The binder covered a surface of a bacterial BrnT family toxin made up of β-strands bearing aliphatic and aromatic side chains, the loops around them, and a helix rich in charged and polar residues. It was a 78-residue minibinder, and each variant was compared with the baseline, the best design up to that point. All structures and outcomes here were predicted by models, and none was tested experimentally.

Target sequence: MRYQFDWNPQKEQQNIRKHGISFRQAATIFRDPNQLSIYDQAHSKYEDRWITIGLDNTGVLRVVVHTFEEIDKFSCKIRIISARKATNNEARQYQKDH

Starting binder: MTEEELRMKAKKYMRAYFILNGGSSMDLSPEEEKLAEKLAKEIKKSMEKEPGKGALKVEVEDGDKIYIFKVTREKLEE

Structure prediction before any mutation:
Amino acid sequence: MRYQFDWNPQKEQQNIRKHGISFRQAATIFRDPNQLSIYDQAHSKYEDRWITIGLDNTGVLRVVVHTFEEIDKFSCKIRIISARKATNNEARQYQKDH
Amino acid sequence: MTEEELRMKAKKYMRAYFILNGGSSMDLSPEEEKLAEKLAKEIKKSMEKEPGKGALKVEVEDGDKIYIFKVTREKLEE
């Protein structure tokens, strides 16, 4: 799967202040072959939003809220909305399944 | 991919769903195990309906609730 990433730079700066991670770094979780994506029913009123959990390129487990737009069979566009470090419970579940 | 491998992957998606939505248990209840079985079947159907597609949107209904997942084909074919 080929990924194209986009985001609002002001939201990225807010995320850095709040969570200490840039969206550029958060995007690296999509290279994790063990990433898991679920639909964000609570925040998908006006556009489809997804929650993806995966290891970033420094080995830190992240939880990323994003959109998904299919371009073709093998490529998509992802707009990153927020990113945070996984909680201990989320990390334990990820490790148990991997 | 065997049916058993697909069932195990479906359990991973169900656990992730509940943990990311505020759950605290790492083990699936018997009812949640049934949802994972439904999910495994829906993934198989989606793979057959859209062969070669890199990412699949898979839905599972349980009463009034609909669970929706994004599953990449690379992960399913390993």

## Round 1: K70L

Lys70, in the binder's second strand, paired its backbone with target Ser37 and lay against Trp50 and Phe68. Introducing K70L greatly raised predicted affinity, and the variant became the baseline. Leucine kept those contacts, and binder Lys57 now reached target Phe68. The aromatic patch probably suited a compact hydrocarbon better than a charged side chain.

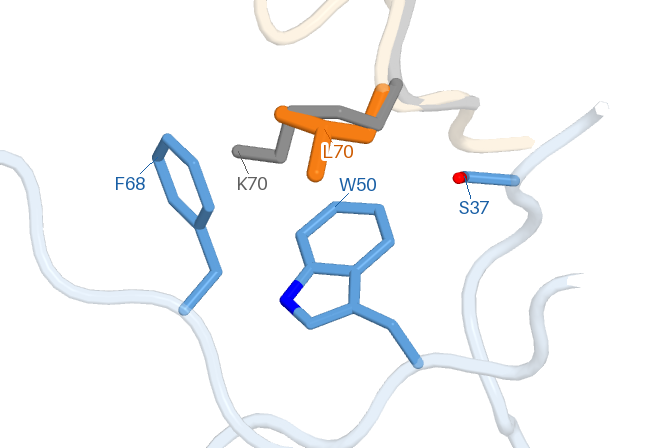
K70L beside target Ser37, Trp50 and Phe68, with the old side chain gray, the new one orange and target residues blue. Only one of the repeated predictions is pictured each time, with dashes for its possible hydrogen bonds; the text goes by what most predictions agree on, which may be fewer bonds.

## Round 2: L70G

Binder Leu70 rested on target Ser37, Trp50 and Phe68. Given L70G, the binder was expected to bind far worse. Glycine only grazed the target and lost the backbone pairing, probably because it left the patch uncovered and loosened the strand.

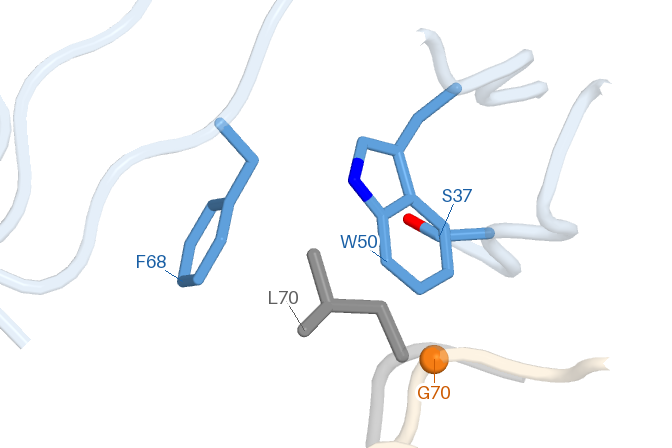
L70G with target Ser37, Trp50 and Phe68.

## Round 3: D27L/L70F

Binder Asp27 formed a salt bridge with target Lys96, while Leu70 covered the aromatic patch. Due to D27L/L70F, the modelled interaction was severely undermined. The binder could not be placed reliably, so a lost charge pair and an oversized ring remained only possible causes.

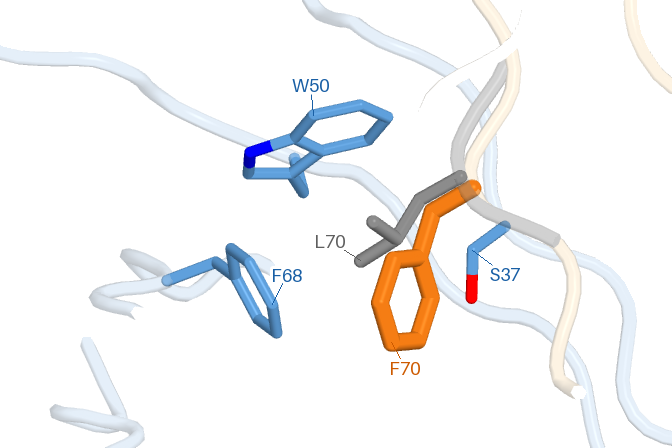
L70F with target Ser37, Trp50 and Phe68.

## Round 4: Y17M/I68F

Tyr17, in the binder's first helix, touched target Ile38; Ile68, in its second strand, paired with target Tyr39 and leaned on Trp50. Y17M/I68F sharply reduced predicted binding. Both replacements kept the same partners, so the contacts did not explain the loss.

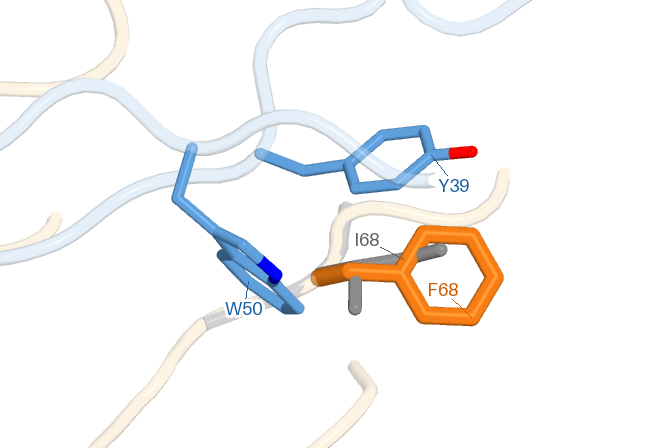
I68F with target Tyr39 and Trp50.

## Round 5: Y13K/E78R

Binder Tyr13 lay on target Leu36, and the binder's terminal Glu78 brushed target Pro33. With Y13K/E78R in place, the binder was predicted to fall far short of the baseline. Lys13 still met Leu36, while Arg78 settled against Pro33 and hydrogen-bonded to target Asn34. A charge beside the nonpolar Leu36 may have been costly, though neither mutation was tested alone.

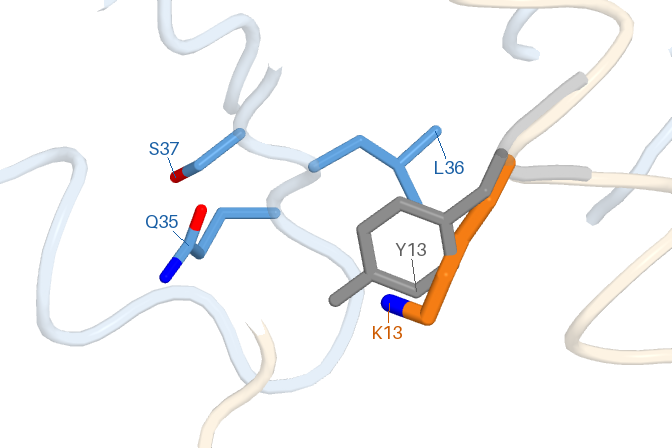
Y13K with target Gln35, Leu36 and Ser37.

## Round 6: I19F/L70K

Binder Ile19 touched Glu90 and Gln93 on the target helix, and Leu70 occupied the aromatic patch. Introducing I19F/L70K greatly lowered computed affinity. Phe19 additionally reached target Ile53, but binder Lys57 left target Trp50 and Phe68. Restoring Lys70 undid round 1 and could have explained the drop by itself.

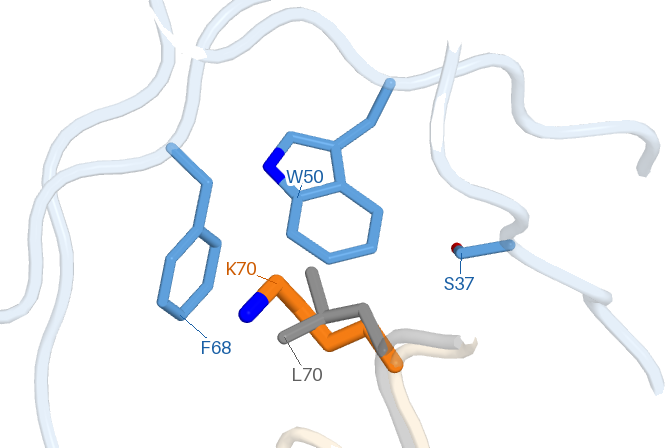
L70K with target Ser37, Trp50 and Phe68.

## Round 7: Y17V/E74M

Binder Tyr17 met target Ile38, and Glu74, in the binder's third helix, hydrogen-bonded to the backbone of target Met1. Given Y17V/E74M, the binder was expected to bind much more weakly. Val17 retained Ile38, Met74 moved to target Pro33, and binder Leu20 lost target Ile53 and Glu90. Valine's poor fit to helices or the missing hydrogen bond may have contributed.

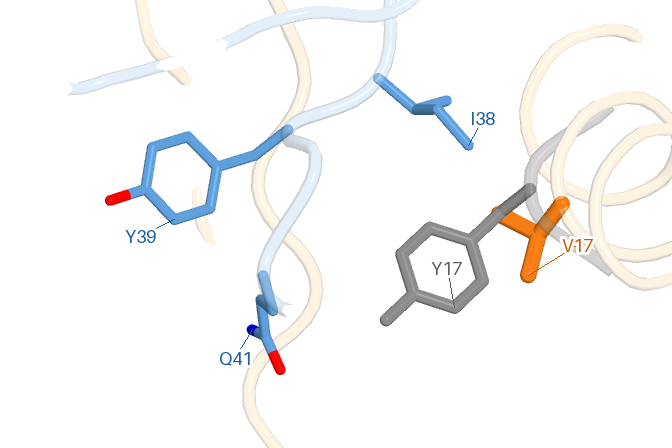
Y17V with target Ile38, Tyr39 and Gln41.

## Round 8: K12I

Lys12, in the binder's first helix, touched target Leu36 and Asp97 and hydrogen-bonded to the latter's backbone. Due to K12I, the predicted interaction was badly weakened. Isoleucine found no stable partner, and the binder shifted, breaking its Arg15 salt bridge to Asp97. Lysine's reach and amino group probably helped position the helix.

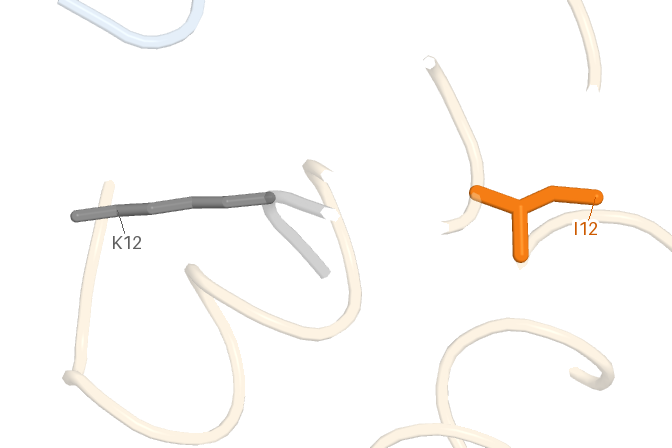
K12I, with the old binder laid onto the new pose.

## Round 9: L20W

Binder Leu20 nestled among target Ile38, Ile51, Ile53, Val63 and Glu90. In this binder, L20W strongly reduced modelled binding. Tryptophan lost Ile53 and Glu90, and contacts rearranged along the binder's first helix, suggesting that the ring was too bulky for this largely hydrophobic site.

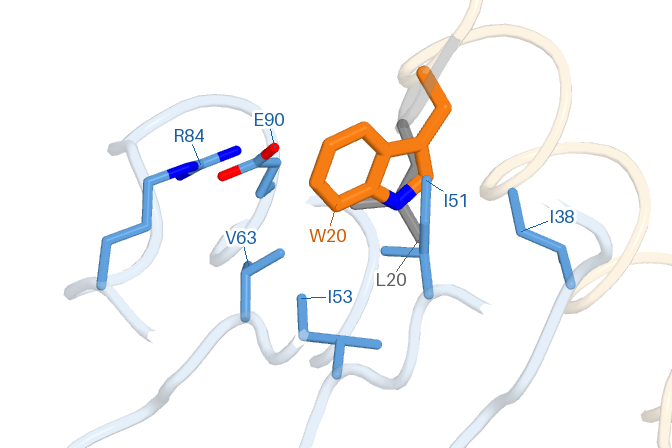
L20W with target Ile38, Ile51, Ile53, Val63, Arg84 and Glu90.

## Round 10: K57R

Lys57, in the binder's first strand, lay against target Trp50 and Phe68. With K57R in place, predicted binding roughly matched the baseline, and lysine stayed. Arginine exchanged that packing for a salt bridge with target Asp48, apparently an even trade.

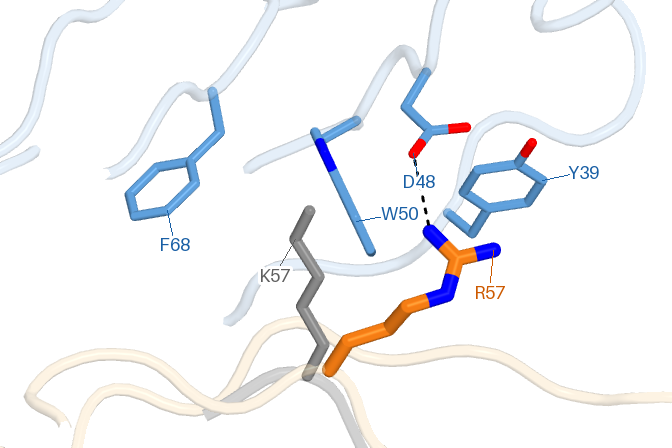
K57R with target Tyr39, Asp48, Trp50 and Phe68.

## Round 11: I19K/L70K

Binder Ile19 faced target Glu90 and Gln93, and binder Leu70 faced target Trp50 and Phe68. Introducing I19K/L70K lowered predicted affinity steeply. No dependable arrangement of the complex emerged. Lys70 had already fared poorly, so the effect of Lys19 could not be separated.

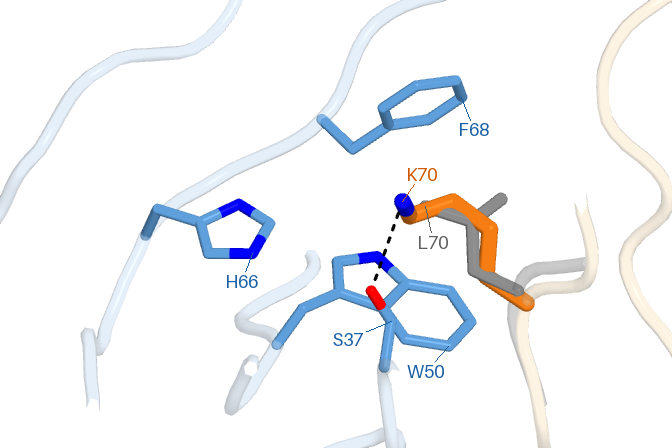
L70K with target Ser37, Trp50, His66 and Phe68.

## Round 12: Y13W

Binder Tyr13 rested on target Leu36. Given Y13W, the binder was expected to bind far less well. Tryptophan kept that contact, but neighbouring Lys12 lost its hold on target Asp97, hydrogen-bonding to His98 instead. The larger ring may have nudged the helix out of position.

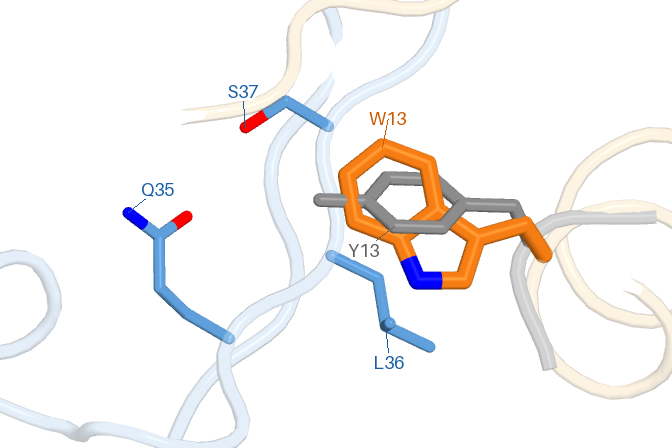
Y13W with target Gln35, Leu36 and Ser37.

## Round 13: I68R/E78Q

Binder Ile68 lay on target Tyr39 and Trp50, while Glu78 hardly reached target Pro33. Due to I68R/E78Q, the modelled interaction was reinforced, and both mutations entered the baseline. Arg68 preserved the packing and backbone pairing and added a hydrogen bond to Tyr39; Gln78 remained peripheral. Arginine can lie flat on aromatic rings, which may have helped, but neither mutation was isolated.

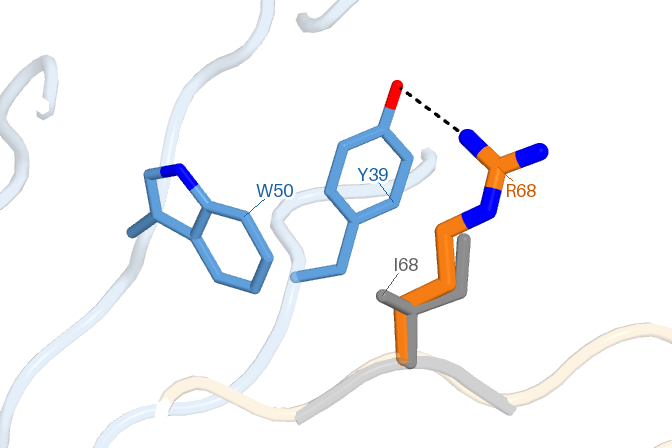
I68R with target Tyr39 and Trp50.

## Round 14: R68I/F69V

Binder Arg68 engaged target Tyr39 and Trp50, and adjacent Phe69 touched target Ile38. Here R68I/F69V reduced predicted binding. Ile68 lacked the extra hydrogen bond, and the shorter Val69 scarcely reached the target. Either change could have been responsible.

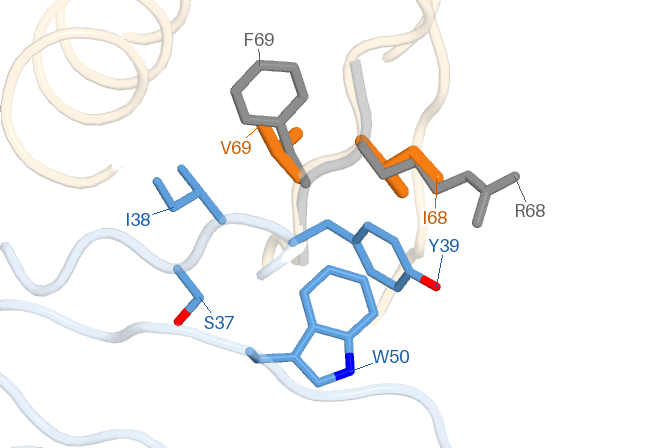
R68I/F69V with target Ser37, Ile38, Tyr39 and Trp50.

## Round 15: F69R/K75A

Binder Phe69 met target Ile38; binder Lys75 touched target Pro33 and Gln35 and hydrogen-bonded to the backbones of Phe30 and Asp32. With F69R/K75A in place, the binder was predicted to underperform the baseline by a wide margin. Arg69 kept Ile38, but Ala75 only skimmed Pro33, and binder Leu70 came away from target Ser37. Together the mutations probably disturbed the strand pairing.

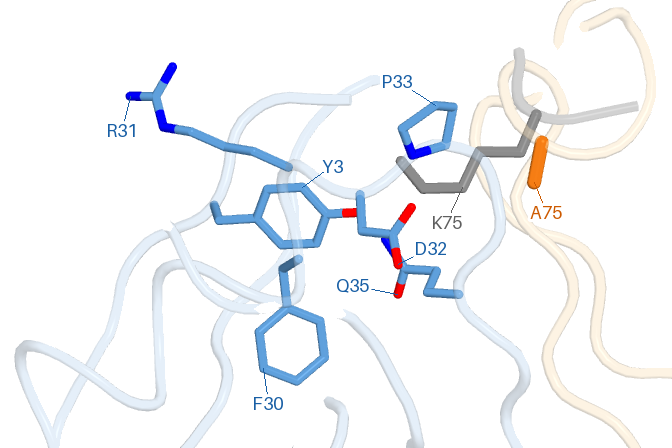
K75A with target Tyr3, Phe30, Arg31, Asp32, Pro33 and Gln35.

## Round 16: M8A/K75F

Binder Met8 made only glancing contact with target Asp97, while Lys75 held the target loop around Pro33. Introducing M8A/K75F raised computed affinity, and both mutations were carried forward. Ala8 had no lasting contact, whereas Phe75 settled on target Asn34 and Leu36. Covering Leu36 may have offset the lost hydrogen bonds, and alanine may have steadied the first helix, but their shares were unresolved.

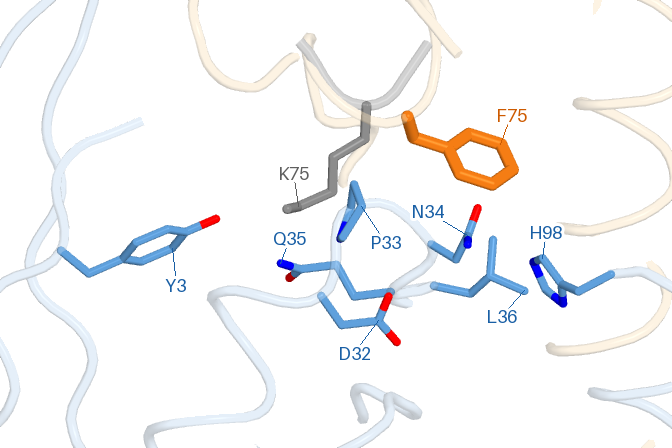
K75F with target Tyr3, Asp32, Pro33, Asn34, Gln35, Leu36 and His98.

## Round 17: F75N

Binder Phe75 lay against target Asn34 and Leu36. Given F75N, the binder was expected to bind about as well, and phenylalanine stayed. Asparagine hydrogen-bonded to the backbones of target Pro33 and Gln35, suggesting that polar contacts could replace ring packing here.

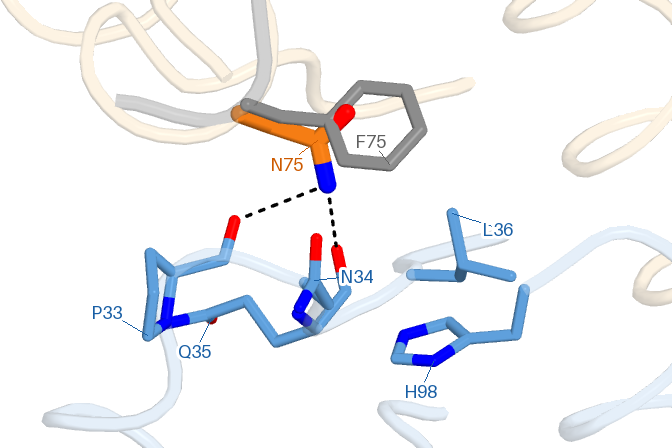
F75N with target Pro33, Asn34, Gln35, Leu36 and His98.

## Round 18: R68L

In this baseline, binder Arg68 paired with target Tyr39 and covered it and Trp50, without the extra hydrogen bond. R68L left the modelled interaction essentially undisturbed and was not adopted. Leucine made the same contacts, so a positive charge was probably not required.

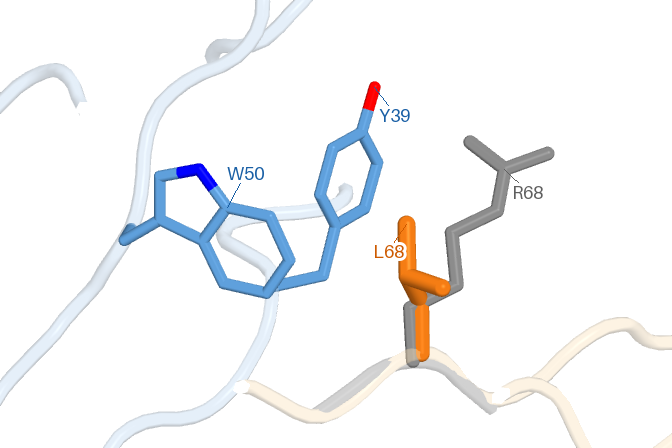
R68L with target Tyr39 and Trp50.

## The resulting design

The best design came from round 16. It carried M8A/I68R/K70L/K75F/E78Q and was predicted to bind far better than the start, with a confidently modelled interface.

Final binder: MTEEELRAKAKKYMRAYFILNGGSSMDLSPEEEKLAEKLAKEIKKSMEKEPGKGALKVEVEDGDKIYRFLVTREFLEQ

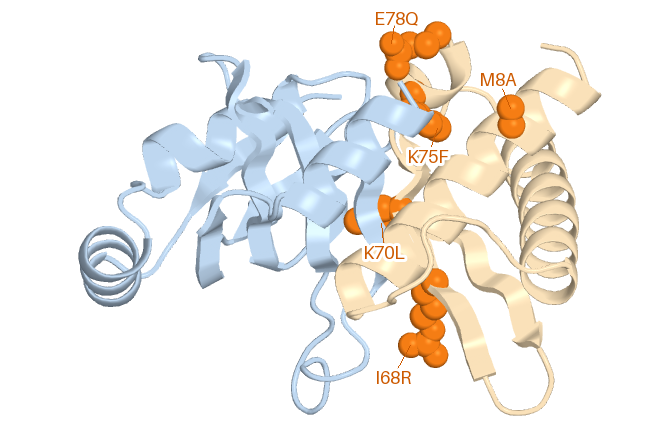
The final complex, with the target pale blue, the binder pale orange and side chains that differ from the start as orange spheres.

## What the target wanted

The predictions favored a binder strand paired with target Ser37 and Tyr39, with leucine at binder position 70 covering target Trp50 and Phe68. Lysine and glycine there were much poorer. Binder position 68 accepted arginine or leucine, 57 lysine or arginine, and 75 phenylalanine or asparagine.

On the binder's first helix, the models favored Lys12 reaching target Asp97, Tyr13 on target Leu36, and a medium-sized aliphatic residue, Leu20, in the hydrophobic site around target Ile51. They argued against isoleucine at 12 and tryptophan at 13 or 20. Keeping binder Tyr17, Ile19, Asp27, Phe69 and Glu74 also looked prudent, although each was only ever changed alongside another residue.